Reading a Minibinder Interface, One Change at a Time

A phenylalanine sits on a helix with lysines all around it, an aromatic ring in a positively charged neighborhood. This is our site on the target, a MazF family toxin from a Fusobacterium toxin-antitoxin system. A 94-residue minibinder faces it with helices 1 and 4.

The target sequence: MKFCFLTDNFFELYKDCEEIEKKNNRPYATVCLLKYKDLYFAIPIRHHIKHQYAIFTDKEKTKGLDLSKTLIIKDLKYIIQNKTAFISQSEYSQLITKEAFIVSKLNSYIKKYIKALEHQDIKKNYLLCSMSCLKYFHDELNIKTSY

The starting binder: NEKEAANIFLRLFDTMEDQSMAPGPSEELEQKAQALIAELRQSIAGLPGDIRAKFERLLALVQKMFGQQEHPENDAIEMEIMDIVEELFDIADQ

Computed backbone of the complex, before any changes:
């Protein structure tokens, strides 16, 4: 587990994906990079989280790792290798020792997403799927849609 | 030691989640869950009483969340589960 930035080329590849946050004259968010089931997941640190699908770093539960914005990195060229990502000491100290917990919550989030895809007639499930960046990574997750 | 027990609990949670998503009963997943419960109880036996109480609460919550009937408060139950687990990781870092 490490904290890094993604390249501009990654975000250019996904420029038409509304839920993948773009930057207007600001650095891209720091991501927590995890290897899980032979995939690289990038979970961004965000400061205005308004849902429960996160690993929070504050008492108000508005800041931390936003699971709904999870990205899958298909090629390591999209990871900035020669630069240390910006992360506060408070956020770093809270997250760096919890890799197993973070992986467990990521795994559970992915399972909930996949199950919610099967039951989108339920409003809660439709909203989970529509808000999630995972909808852009079905090929990587081996998800077949019946469209 | 608290961290090891918390990791066993997370493996139990994962197994029970898989069971809840299976199309029907799975003897393999049930046996795995029972083995993890036994492993967890052995792992916590030597821990302080307040830590053991947290794990007993976790076991009660996971049984409530993944019982045979879907509980209407499952989101709140899961939030409590994950808050307790995160607290146990924080204690282990001291």
């Amino acid at each position: 587990m490490k904290f890094c930035f993604l390249t501009d080329n990654f975000f250019e590849l996904y420029k038409d994906c509304e839920e993948i946050e773009k930057k207007n004259n600001r650095p891209y968010a720091t991501v927590c990079l995890l290897k899980y089931k032979d995939l690289y997941f990038a979970i961004p640190i965000r400061h205005h989280i308004k849902h429960q699908y996160a690993i929070f770093t504050d008492k108000e539960k508005t800041k931390g790792l936003d699971l709904s914005k999870t990205l899958i990195i298909k090629d390591l060229k999209y990871i900035i290798q020669n630069k240390t990502a910006f992360i506060s000491q408070s956020e770093y100290s809270q997250l760096i020792t919890k890799e197993a917990f973070i992986v467990s919550k990521l795994n559970s989030y992915i399972k909930k997403y996949i199950k919610a895809l099967e039951h989108q007639d339920i409003k809660k499930n439709y909203l989970l799927c529509s808000m999630s960046c995972l909808k852009y990574f079905h090929d990587e997750l081996n998800i077949k849609t019946s469209y | 030691n608290e961290k090891e027990a918390a990791n066993i609990f997370l493996r139990l949670f994962d197994t029970m989640e898989d069971q809840s998503m299976a199309p029907g009963p799975s003897e393999e997943l049930e046996q795995k869950a029972q083995a993890l419960i036994a492993e967890l109880r052995q792992s916590i036996a030597g821990l302080p009483g307040d830590i053991r109480a947290k794990f007993e609460r976790l076991l009660a919550l996971v049984q409530k969340m993944f019982g045979q009937q879907e509980h209407p408060e499952n989101d709140a139950i899961e939030m409590e589960i994950m808050d307790i687990v995160e607290e146990l990781f924080d204690i282990a870092d001291q």

Every structure and every verdict on binding here is computed, not measured. Each step makes a change to the template, meaning the best design so far, and is judged against it.

Q: Binder L10, on helix 1, rests against target S104. Would L10Y be expected to hurt how this binder sticks to the target?

A: Yes, it's predicted to hurt badly. The variant cannot be placed reliably on the target, so we have no new contacts to read. Perhaps a rigid ring fits poorly where the branched leucine sits.

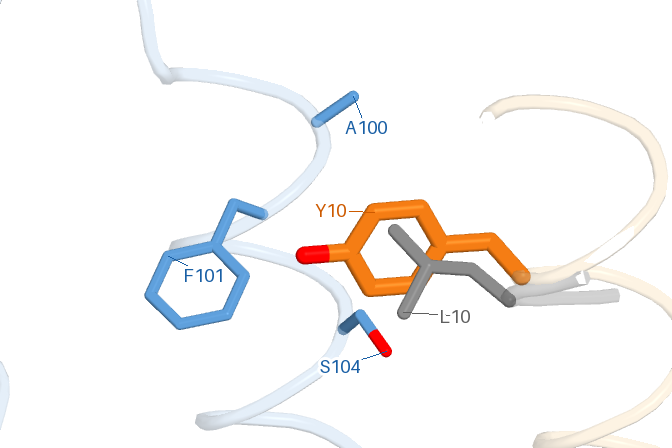
L10Y laid onto the template's pose near target A100, F101 and S104, with the old side chain gray, the new one orange and target residues blue. These views use one predicted model apiece and draw its polar contacts as dashes; a bond that most other predictions lack is treated as absent in the text.

Q: Binder D93, on helix 4, touches target T97 and hydrogen bonds to it. In what direction, if any, would D93A move predicted binding?

A: Upward, by a large predicted margin. Alanine still touches T97, without the hydrogen bond. A carboxylate pays to shed water at an interface, and that bond may not have repaid the cost. D93A joins the template.

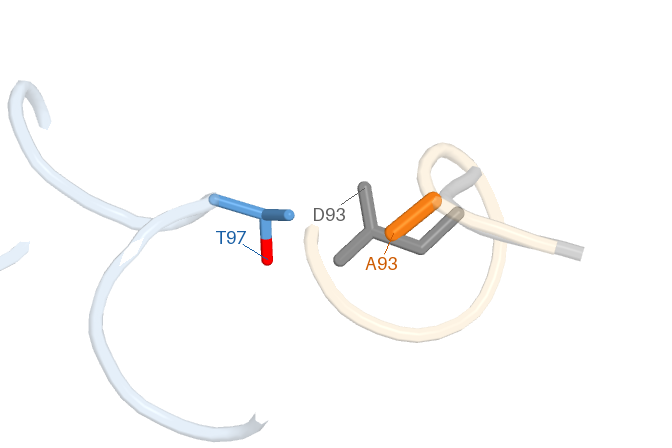
D93A beside target T97.

Q: Binder M79, on helix 4, only grazes target Q52 and K61. Is M79D deleterious to modelled binding?

A: Yes, severely so in the prediction. D79 forms a salt bridge with target K112, and binder L10, E78 and M82 gain contacts, but binder D14 loses its bonds to target N107 and K111. That loss on the other helix may outweigh the gains.

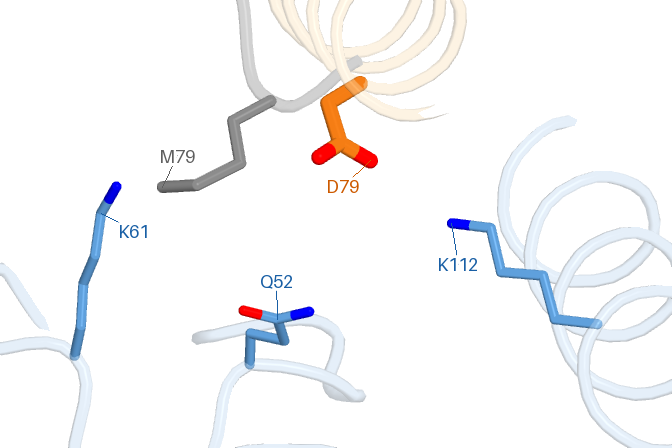
M79D with target Q52, K61 and K112.

Q: Binder D14, on helix 1, hydrogen bonds to target N107 and meets target K111 through a salt bridge and a backbone hydrogen bond. With D14Y, would the modelled complex be more or less stable?

A: Far less stable, as computed, and no trustworthy arrangement emerges. Tyrosine removes the negative charge and adds bulk, and either could be responsible.

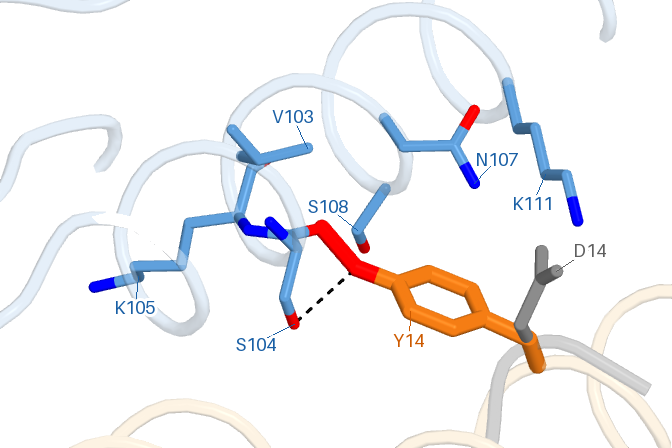
D14Y among target S104, N107, S108 and K111.

Q: Stay with binder D14 and its bonds to target N107 and K111. What is your best estimate: does D14T strengthen, weaken or preserve binding?

A: It weakens binding greatly, by this estimate. Threonine only brushes target S104, N107 and K111, and binder D83 loses its salt bridge to target K61. Since threonine is small, bulk alone seems unable to explain the losses at this position. The carboxylate itself probably matters.

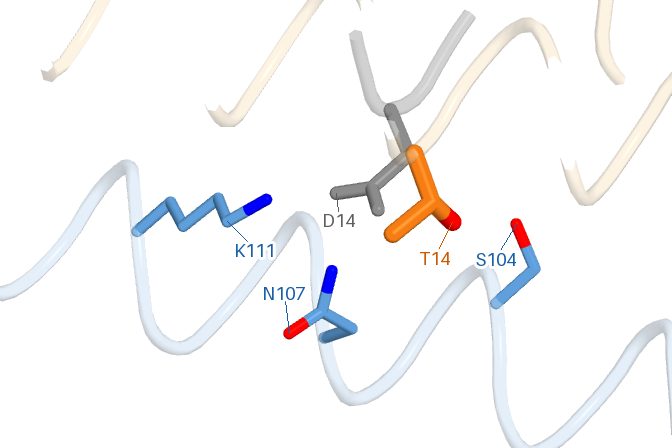
D14T with target S104, N107 and K111.

Q: D14W puts tryptophan in place of that same partner of target N107 and K111. Which bin does the prediction fall in: stronger binder, weaker binder or no change?

A: A much weaker binder is predicted, with no dependable placement. Tyrosine, threonine and tryptophan differ in shape, but all lack the charge that pairs with K111, which is the likely common cause.

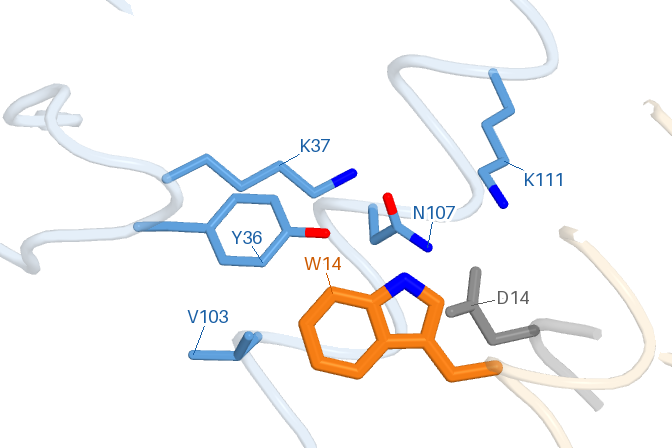
D14W with target Y36, K37, V103, N107 and K111.

Q: One turn along helix 1, binder D18 also makes a salt bridge with target K111. Would D18P be expected to hurt binding?

A: Yes, it's predicted to hurt a great deal. Proline hardly reaches K111, binder D14 loses its backbone hydrogen bond there, and binder E17 lets go of target S108. Proline lacks the amide hydrogen that a helix uses, so it plausibly distorts this stretch and displaces its neighbors.

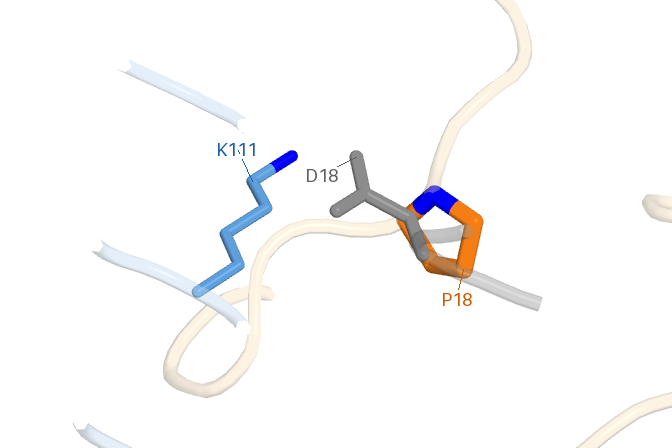
D18P beside target K111.

Q: Binder M82, on helix 4, lies against target F101 and K105. Which way, if any, would M82D move predicted binding?

A: Upward, a clear predicted gain. Aspartate stays against both residues and adds a salt bridge to K105. Elsewhere, binder L10 now reaches target A100 and F101, and binder D75 hydrogen bonds to target Q52. Matching the lysine's charge with a shorter side chain may let both helices settle more snugly. M82D joins D93A in the template.

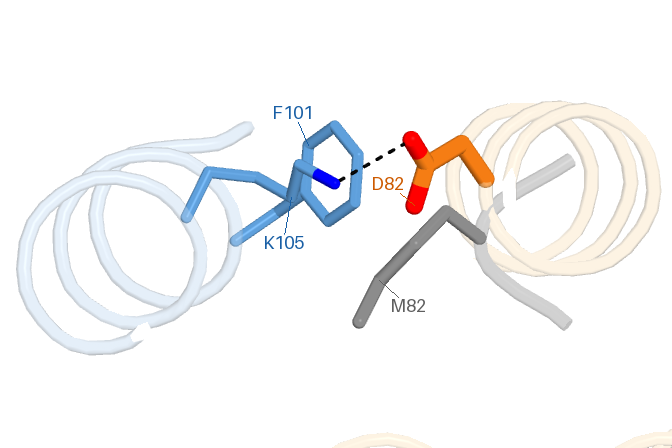
M82D with target F101 and K105.

Q: Binder D75, on helix 4, has that hydrogen bond to target Q52 and a salt bridge with target K124. Is D75R deleterious in the model?

A: Yes, it is predicted to be highly deleterious. Arginine merely skims target K50, H51 and Q52, and the binder shifts. Its E17 and D18 gain contacts with target K112 and K115 respectively, while its L10 leaves target A100, F101 and S104. Reversing the charge likely turns attraction into repulsion.

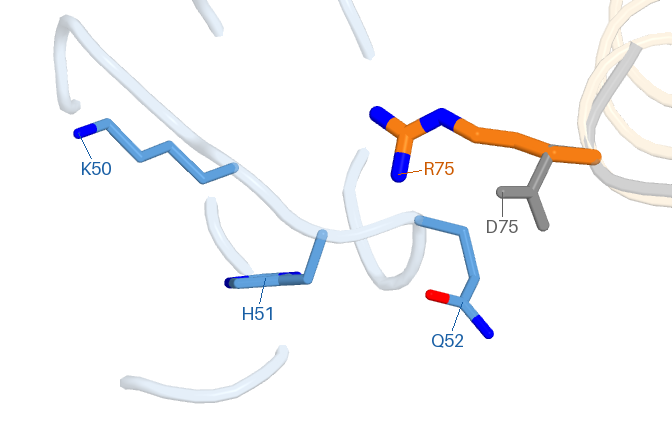
D75R near target K50, H51 and Q52, with the old binder laid onto the new pose.

Q: Binder L10 nestles against target A100, F101 and S104 in the current template. If L10H went in, would the modelled complex be more or less stable?

A: Much less stable, by prediction, and where the binder sits becomes uncertain. Histidine, like tyrosine earlier, is flat and more polar than leucine. Together they suggest that this patch prefers an aliphatic side chain.

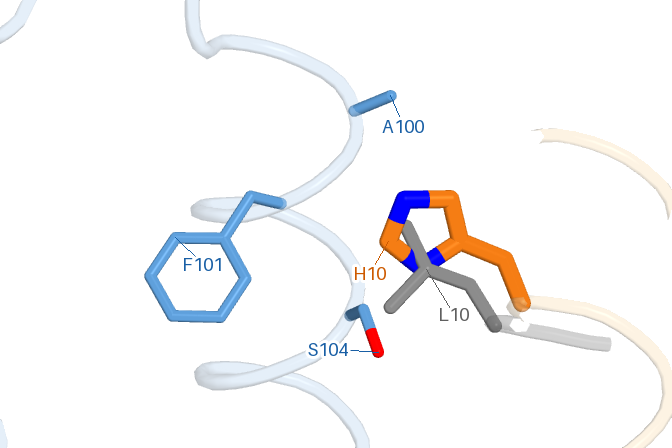
L10H laid onto the template's pose near target A100, F101 and S104.

Q: Binder D82 touches target F101 and pairs with target K105. Would you estimate that D82L strengthens, weakens or preserves binding?

A: It weakens binding sharply, by this estimate, leaving no reliable structure to inspect. Leucine might seem a natural neighbor for phenylalanine, but neither it nor methionine can form the salt bridge. Both rank below aspartate, so K105 appears to set the preference here.

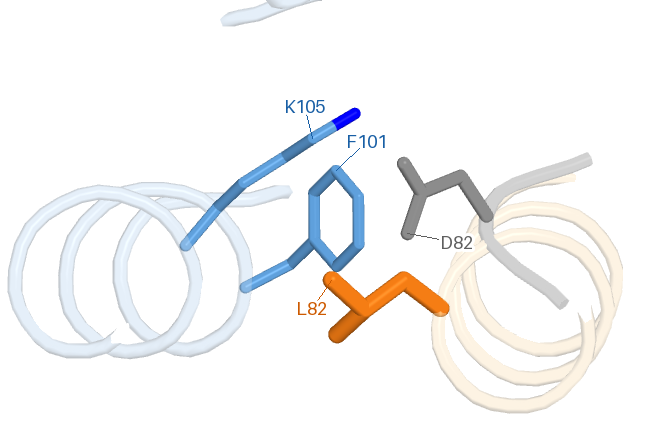
D82L with target F101 and K105.

Q: Binder M79 now leans on target K61. Where would you sort the prediction for M79Q: stronger, weaker or no change?

A: Essentially no change is predicted, and the template keeps methionine. Glutamine, similar in length and also uncharged, leans on K61 too. Set beside M79D, which was tried on an earlier template, this suggests that reach or neutrality matters more here than hydrophobicity.

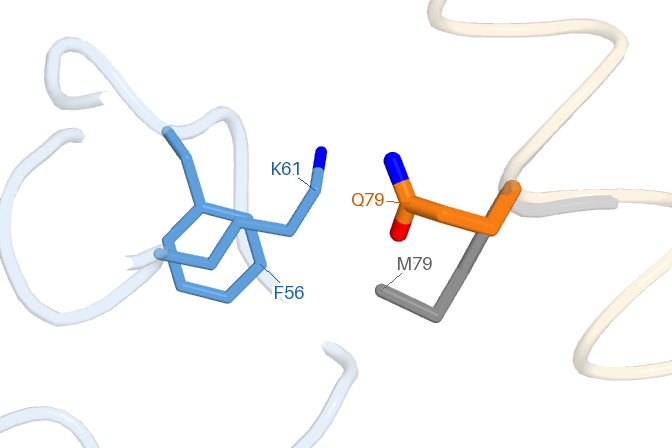
M79Q with target F56 and K61.

Q: Return to binder D18 and its salt bridge with target K111. Would D18T be expected to hurt how the binder sticks?

A: No, the prediction shows no real effect, and D18 stays. Threonine hydrogen bonds to K111, apparently an adequate substitute. The trouble with proline therefore probably lies more in the backbone than in the missing charge.

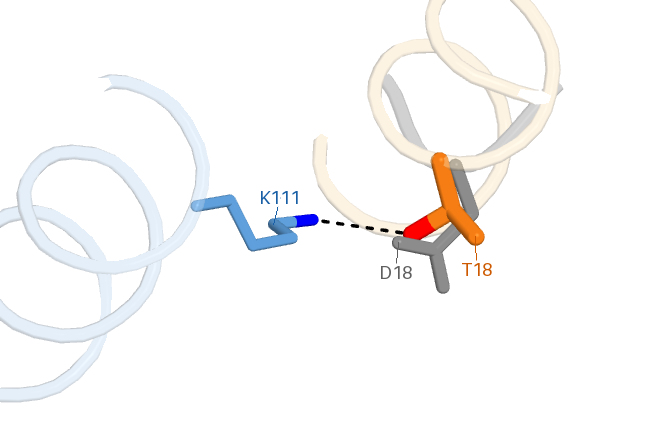
D18T beside target K111.

Q: Binder D83, on helix 4, forms a salt bridge with target K61. In what direction, if any, would D83E move computed binding?

A: In neither direction; predicted binding stays about level, and the template keeps D83. Glutamate makes the same salt bridge. A flexible lysine on a loop can presumably accommodate the extra methylene.

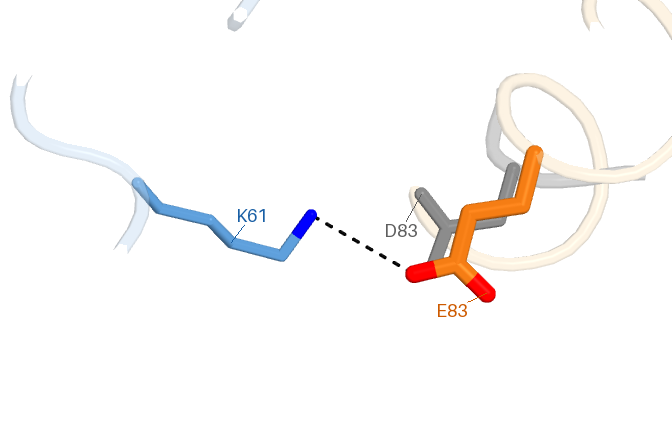
D83E beside target K61.

Q: Binder M21, on helix 1, lies across target K111, K112 and K115, with a backbone hydrogen bond to K115. Is M21K deleterious to modelled binding?

A: Yes, and the predicted loss is large. Yet lysine keeps the same contacts, so they do not explain the result. One reasonable inference is that a positive charge is costly among these lysines, where neutral methionine can touch their hydrocarbon stems without repulsion.

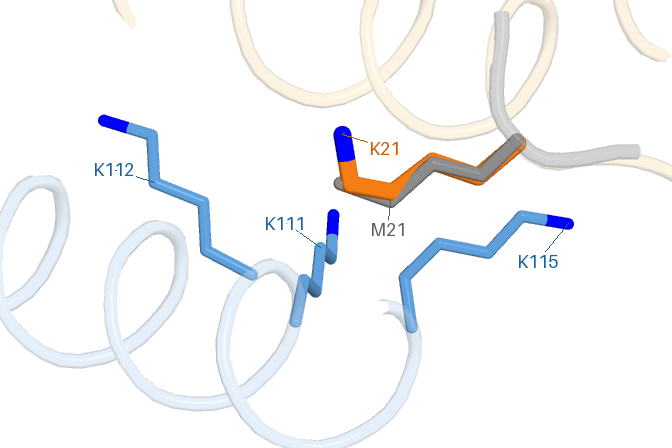
M21K with target K111, K112 and K115.

Q: Binder D90, late in helix 4, makes a salt bridge with target K98. With D90A, would you expect a more or less stable complex?

A: A far less stable one is predicted. Alanine finds no lasting contact, and the binder moves. Its L10 loses target A100, F101 and S104, while its E17 and M21 pick up target K112 and A116 respectively. The K98 bridge may hold the binder in register. Compare D93A, where the same substitution removes an acid that has no salt bridge to the target.

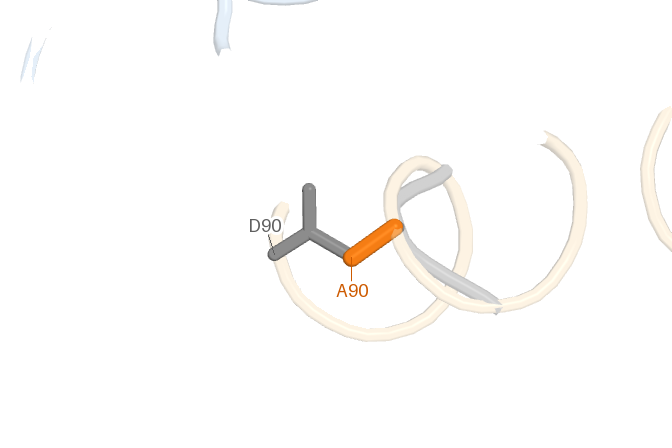
D90A, with the old binder laid onto the new pose.

Q: Binder M16, on helix 1, has no consistent contact with the target. By your best estimate, does M16Y strengthen, weaken or preserve binding?

A: It roughly preserves it, by this estimate, and M16 remains. Tyrosine does not engage the target either, which probably explains the tolerance. Binder E17 loses its salt bridge to target K111, and binder M21 its contact with target K112, at no evident cost.

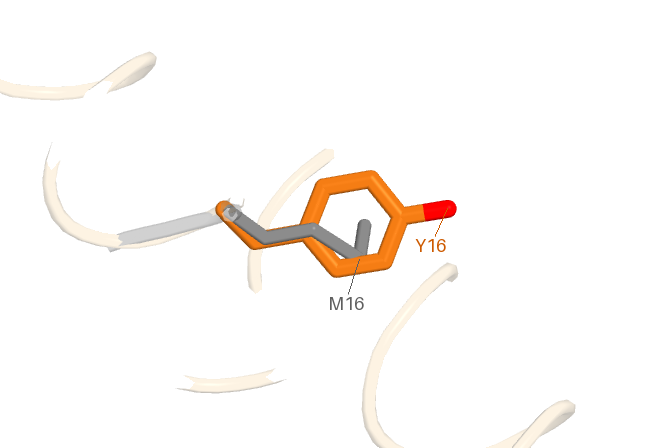
M16Y on the binder.

Q: Binder V85, on helix 4, sits against target F101. Which predicted bin takes V85L: stronger binder, weaker binder or no change?

A: Weaker binder, by a wide predicted margin. Leucine makes only glancing contact with F101, and the binder slides. Its D14 and E17 gain salt bridges to target K115 and K112 respectively, while its L10 comes away from target A100, F101 and S104. The longer, differently branched side chain probably cannot fit against the ring as valine does.

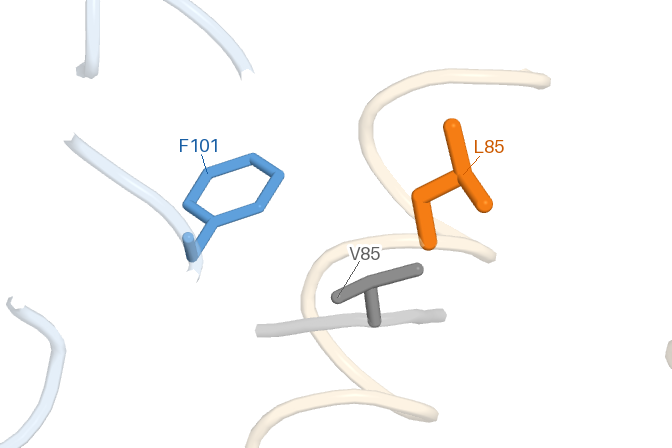
V85L beside target F101.

The best design overall is the template from step 8, carrying D93A and M82D. It is predicted to bind far better than the start, and its interface is modelled with confidence.

The final sequence: NEKEAANIFLRLFDTMEDQSMAPGPSEELEQKAQALIAELRQSIAGLPGDIRAKFERLLALVQKMFGQQEHPENDAIEMEIDDIVEELFDIAAQ

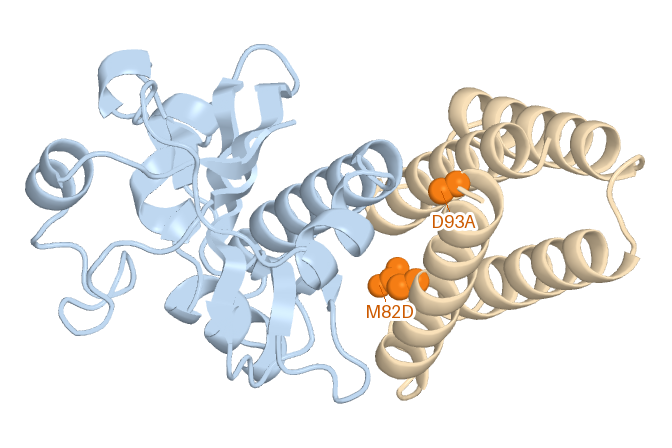
The whole final complex, with the target pale blue, the binder pale orange, and the side chains from M82D and D93A as orange spheres.

So what does this target want from a binder? The predictions favor a closely fitted nonpolar center around target F101, supplied by binder L10, V85 and F89. They favor leucine over polar rings at binder position 10, and compact valine over leucine at 85. Nearby, at 93, alanine suits target T97 better than aspartate does.

Around that center, the predictions favor acids facing particular target lysines: binder D14 with K111, D75 with K124, D82 with K105 and D90 with K98. Binder E17, E78 and E86 also form salt bridges, although they, like F89, are never varied here. There is some freedom at binder position 83 for either acid, at 18 for threonine, at 79 for glutamine and at 16 for tyrosine.

The predictions disfavor a positive charge at binder position 21 or 75, proline at 18 and aspartate at 79. That aspartate shows why adding an acid is not enough, even on a surface rich in lysine: a new salt bridge has to be weighed against the contacts lost elsewhere.